# Nanobody variants against Peptidase M15

The target is Peptidase M15 from Caudoviricetes, the tailed phages, and the sequence used may cover just one domain of it.

Target sequence: MFKFEERWPNFSKKELACRCGSCSVDSWENINFESLDKLQKMRIALGFAMPISSAFRCKNHKSEKSKKEPGAHGHGQGFDIACSHEQALTILECARKFGFTGVGVKQKGGGRFVHVDDMPNEPGKNRPRPHVWSY

Starting nanobody (VHH): EVQLVESGGRLVRTGGSLRLSCAASGDNIQNYGFGWFRQAPGKEREVVAEINSSGSRTWHADFVKGRFTISRDNAKNTVYLQMNSLKPEDTAVYYCAALPVSKLSSIEWHWGQGTQVTVSS

The site is largely helical. It combines target residues E5 to N10, the stretch from D37 to F48, and K97 and F98 on another helix. The binder's framework meets target E5, E6 and P9, its CDR2 lies over N10 and R43 to F48, and its CDR3 reaches from R7 across K41 to F98. Numbering is sequential along each chain and follows no antibody scheme.

All structures and effects described here are computed, not measured. Each mutant is made from, and compared with, the best design so far, called the reference.

## L99Y

Following L99Y, the binder is predicted to bind more weakly. In CDR3, L99 rests against target K41 and I44. The mutant cannot be placed reliably, so its contacts are unknown, but the larger ring may not fit there.

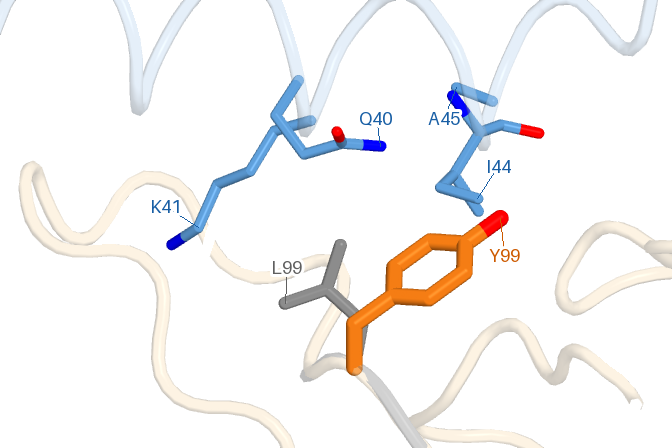
L99Y overlaid on the reference pose, with the old side chain in gray, the new in orange, and target Q40, K41, I44 and A45 in blue. Only one of the repeated predictions is pictured each time, with dashes for its possible hydrogen bonds; a bond that most other predictions lack is treated as absent in the text.

## W109Y

Once W109Y is made, the modelled interaction is undermined. This CDR3 tryptophan hydrogen-bonds to the backbone of target R7 and lies against R7, P9, Q40 and I44. Tyrosine yields no dependable pose, and its smaller ring probably cannot fill both roles.

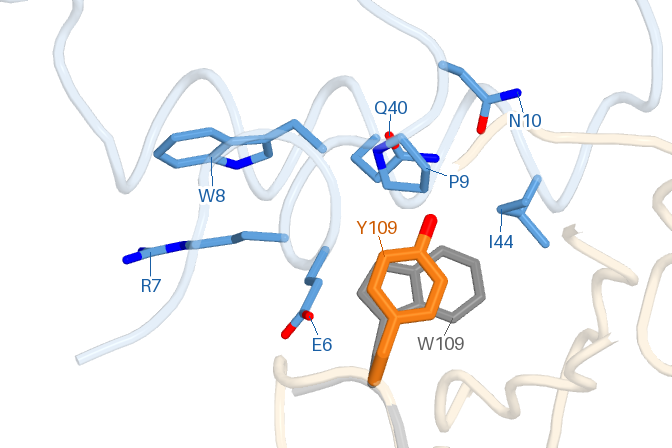
W109Y overlaid on the reference pose, near target R7, P9, Q40 and I44.

## S105W

Predicted engagement of the target wanes with S105W. In CDR3, S105 makes a backbone hydrogen bond to target K41. The mutant's placement is uncertain; a bulky indole may disturb the loop shape behind that bond.

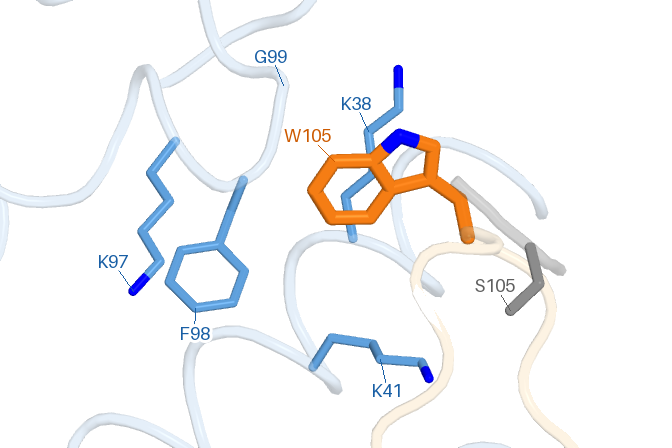
S105W with target K38, K41, K97 and F98.

## K103D

Following K103D, the binder is predicted to bind far more strongly, and this mutant becomes the reference. The CDR3 lysine lay against target K97 and F98, whereas the aspartate makes a backbone hydrogen bond to target K41.

The loop's other contacts rearrange. Backbone bonds to target K41 pass from binder S102 and S105 to P100 and S106, binder L104 settles on target F98, and binder I107 leaves target R7. Replacing a positive charge with a negative one near two target lysines plausibly relieves repulsion.

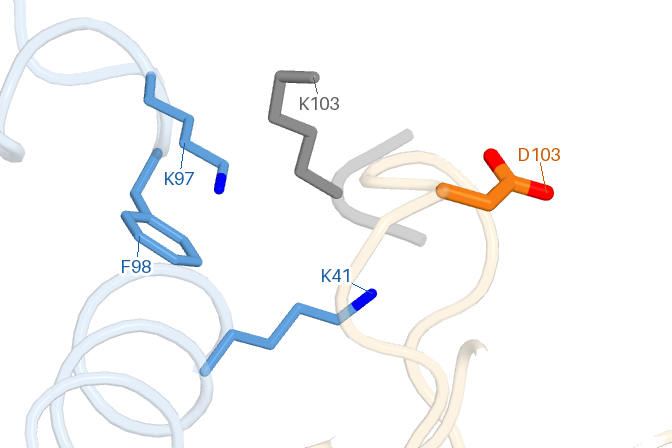
K103D with target K41, K97 and F98.

## L104Y

Once L104Y is made, the computed interaction weakens. Both side chains reach from CDR3 to target F98. Binder R57 moves from target L46 to F48, and binder V101 gains target A45. These contacts do not clearly explain the loss.

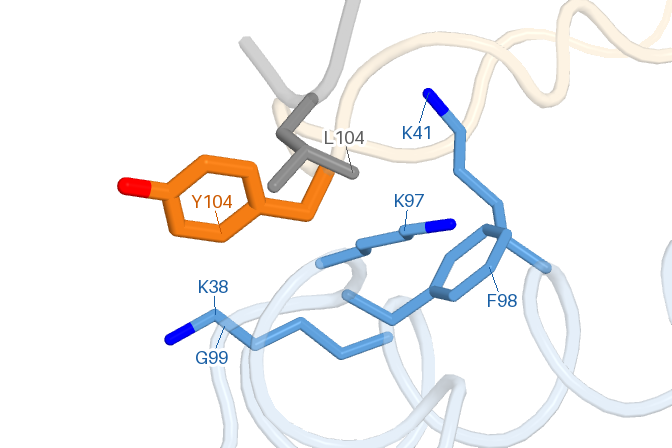
L104Y with target K38, K41, K97 and F98.

## D103N

Engagement by the D103N mutant is expected to decline. The backbone bond to target K41 survives, though framework E44 loses contact with target E5. Asparagine is nearly aspartate's shape but neutral, which suggests that the negative charge itself is useful.

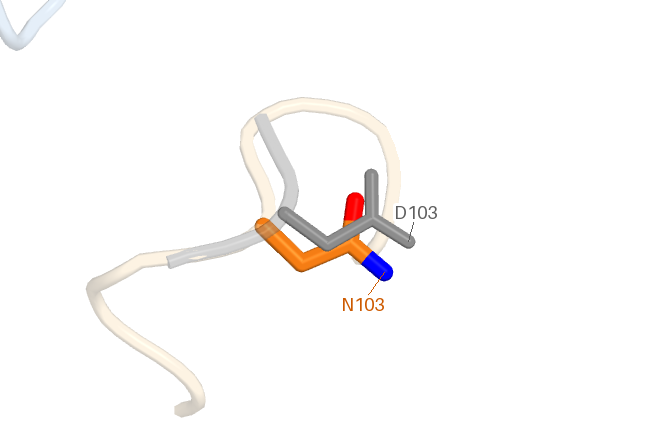
D103N, with no target residue close enough to be drawn.

## L99R

Following L99R, predicted binding is far weaker. In the current reference, binder L99 touches target Q40 and K41. Arginine gives no trustworthy pose, perhaps because it brings extra length and a positive charge beside that lysine.

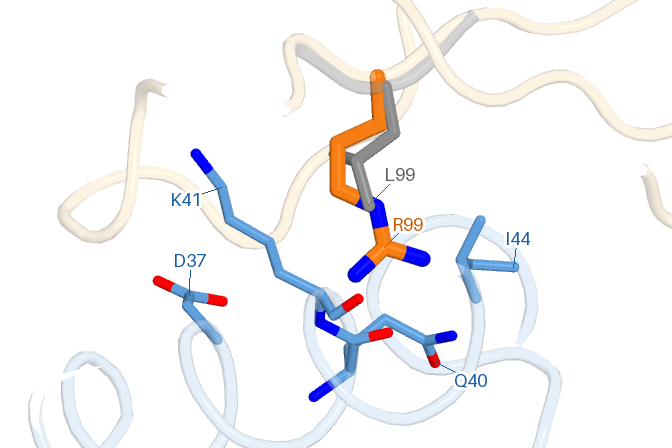
L99R overlaid on the reference pose, near target D37, Q40, K41 and I44.

## I107D

Once I107D is made, the modelled interaction is severely undermined. In CDR3, I107 sits against target D37. The mutant's pose is unresolved, but an aspartate here would likely be repelled by the target's carboxylate.

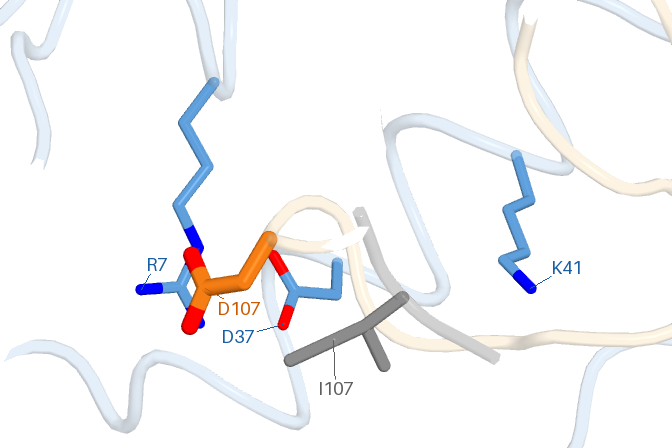
I107D overlaid on the reference pose, near target R7, D37 and K41.

## L104I

Computed engagement falls sharply with L104I. Leucine rests on target F98, while isoleucine only grazes F98 and K41, although binder W59 gains target G47. The two residues are isomers, so shape is the likely cause: isoleucine branches nearer the backbone.

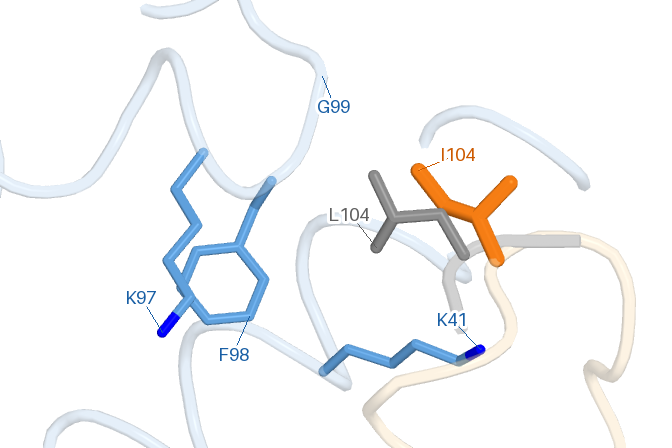
L104I with target K41, K97 and F98.

## L104V

Following L104V, the binder is expected to bind far more weakly. No reliable complex emerges. Valine branches early like isoleucine and is shorter, so it may fail to reach target F98.

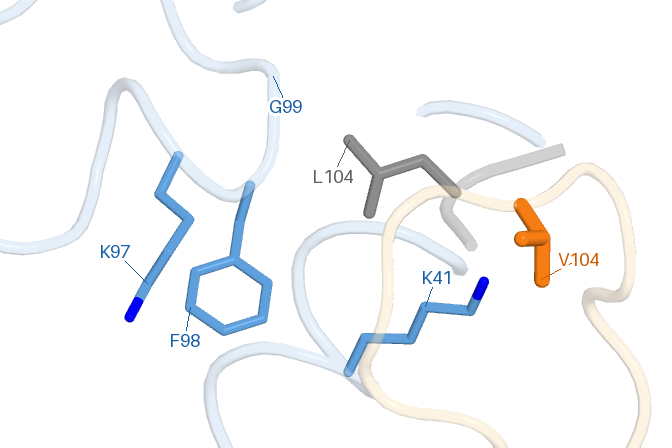
L104V with target K41, K97 and F98.

## L99F

Once L99F is made, the predicted interaction is greatly weakened. Leucine's fit against target Q40 and K41 gives way to an uncertain pose. Tyrosine, arginine and phenylalanine differ chemically but are all larger than leucine, which points to limited room.

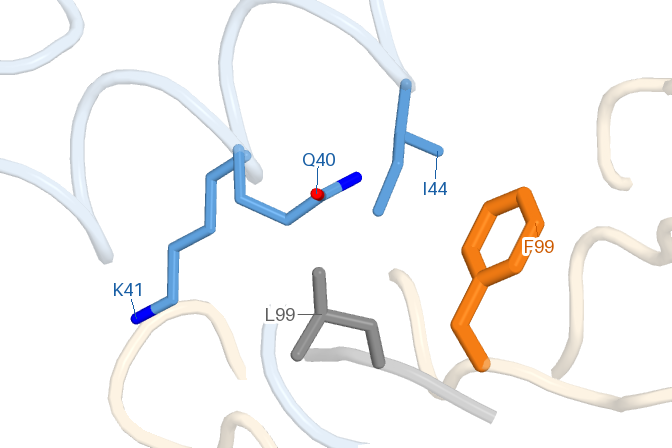
L99F with target Q40, K41 and I44.

## L104K

Modelled engagement drops steeply with L104K. The mutant cannot be positioned with confidence. Lysine would put a charge where leucine covers target F98, and nearby target K41 and K97 may repel it.

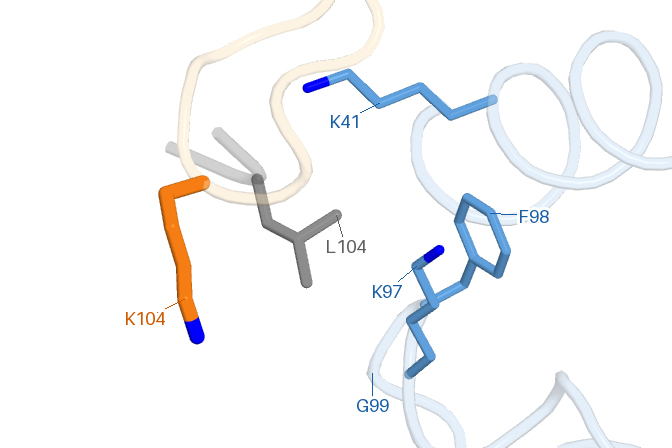
L104K with target K41, K97 and F98.

## V101W

Following V101W, computed binding is much weaker. This CDR3 valine contacts target I44, whereas tryptophan lies on A45 and F98. Binder W59 gains target G47, and binder E44 loses target E5. The ring's new contacts apparently do not make up for the smaller residue's fit.

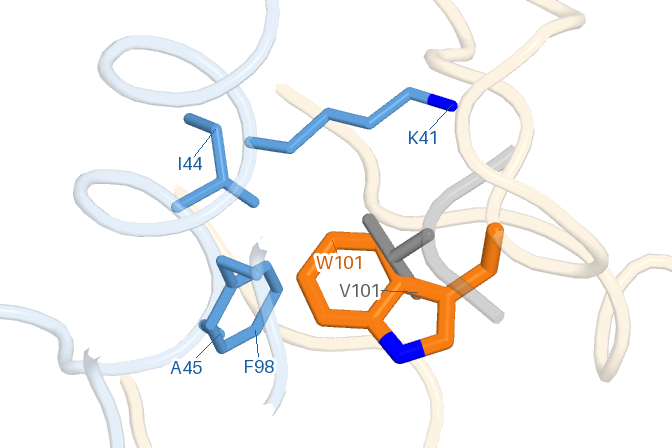
V101W with target K41, I44, A45 and F98.

## N52M

Once N52M is made, the interaction is predicted to suffer badly. In CDR2, N52 lies against target A45. Methionine leaves the pose in doubt, possibly because this spot suits a shorter, polar side chain.

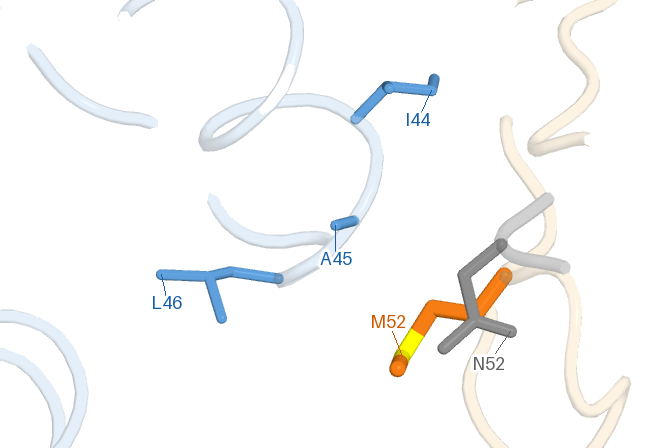
N52M with target I44, A45 and L46.

## P100D

Predicted engagement intensifies greatly with P100D, which joins K103D in the reference. This CDR3 position keeps its backbone bond to target K41. Binder V101 gains target A45, while binder R57 and W59 lose their packing against target L46 and R43, respectively.

No new salt bridge appears. The gain may come from more negative charge near target K41, from freeing the backbone of proline's ring, or from both.

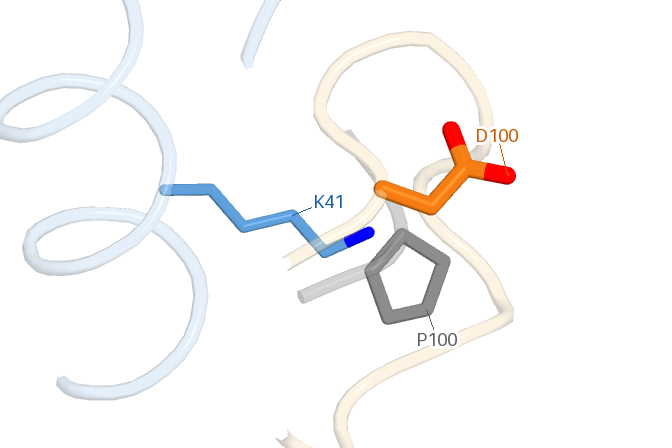
P100D with target K41.

## E50D

Following E50D, the binder is predicted to bind more strongly, and the change is carried forward. Either acid at this CDR2 position hydrogen-bonds to target N10, forms a salt bridge with R43 and touches I44. The contacts leave the gain unexplained, though a shorter side chain may give up less freedom in making them.

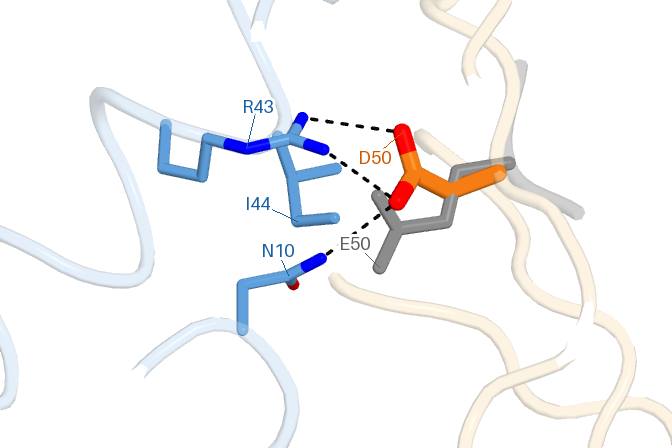
E50D with target N10, R43 and I44.

## G33L

Once G33L is made, the computed interaction is heavily undermined. In CDR1, G33 only brushes target I44, while leucine presses against K41, I44 and A45. Binder L99 and V101 both lose target I44, and binder R57 shifts from target G47 to L46. The added side chain seems to displace existing CDR3 packing.

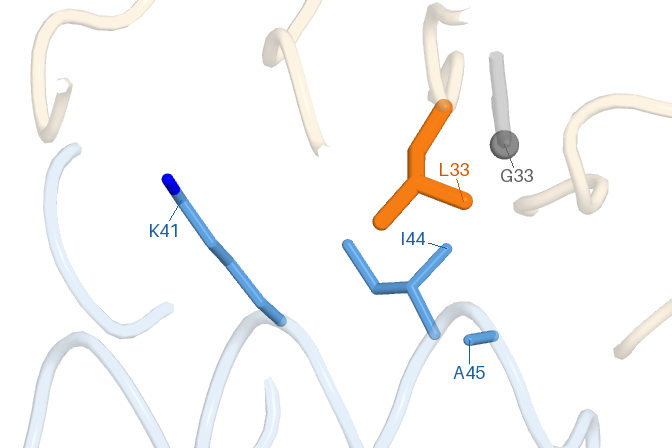
G33L with target K41, I44 and A45.

## G33Y

Modelled engagement wanes sharply with G33Y. Tyrosine makes fuller contact with target I44 than glycine does, but the binder shifts. In CDR3, L104 gains a backbone bond to target K41, and binder I107 gains target Q40 and K41. Framework E44 moves away from target E5, and framework R45 loses its packing against target E6. Again, there appears to be no room for bulk.

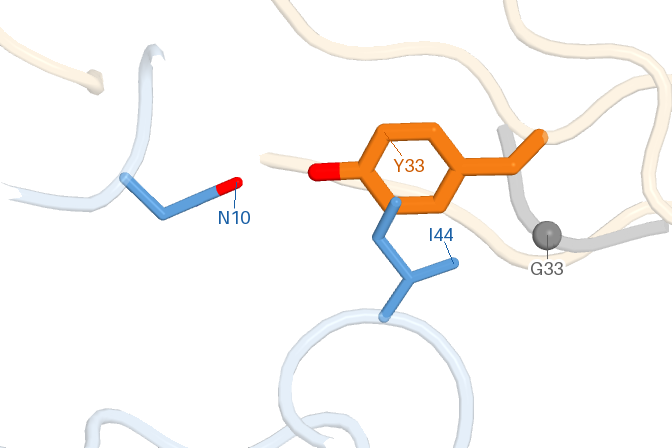
G33Y with target N10 and I44.

## E50D/P100D/K103D

The best design of the series carries E50D/P100D/K103D and is predicted to bind far more strongly than the start, with a confidently modelled interface.

Final sequence: EVQLVESGGRLVRTGGSLRLSCAASGDNIQNYGFGWFRQAPGKEREVVADINSSGSRTWHADFVKGRFTISRDNAKNTVYLQMNSLKPEDTAVYYCAALDVSDLSSIEWHWGQGTQVTVSS

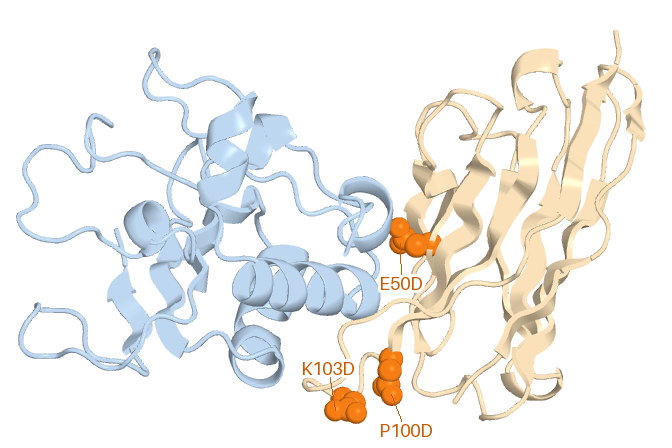
The final complex, with the target in pale blue, the binder in pale orange and the side chains of E50D/P100D/K103D as orange spheres.

## What this target wants from a binder

The predictions favor an acidic CDR3 around target K41, with aspartate at binder positions 100 and 103 and backbone hydrogen bonds from 100, 103 and 106. In CDR2, they prefer a short acid at 50, facing target N10 and R43.

The surrounding nonpolar contacts appear sensitive to shape. They pair binder L99 with target K41 and I44, V101 with I44 and A45, L104 with F98, and W109 with R7, P9, Q40 and I44. Binder R57 and W59 and framework F37, R45, V47 and W111 extend the interface, but are untested.

The predictions disfavor added bulk at binder 33, 99, 101 and 105, methionine at 52 and tyrosine at 109. At 104, leucine outranks the β-branched, aromatic and charged residues tried. Charge is best matched locally: avoid basic residues near target K41 and K97, and an acid at binder 107, opposite target D37.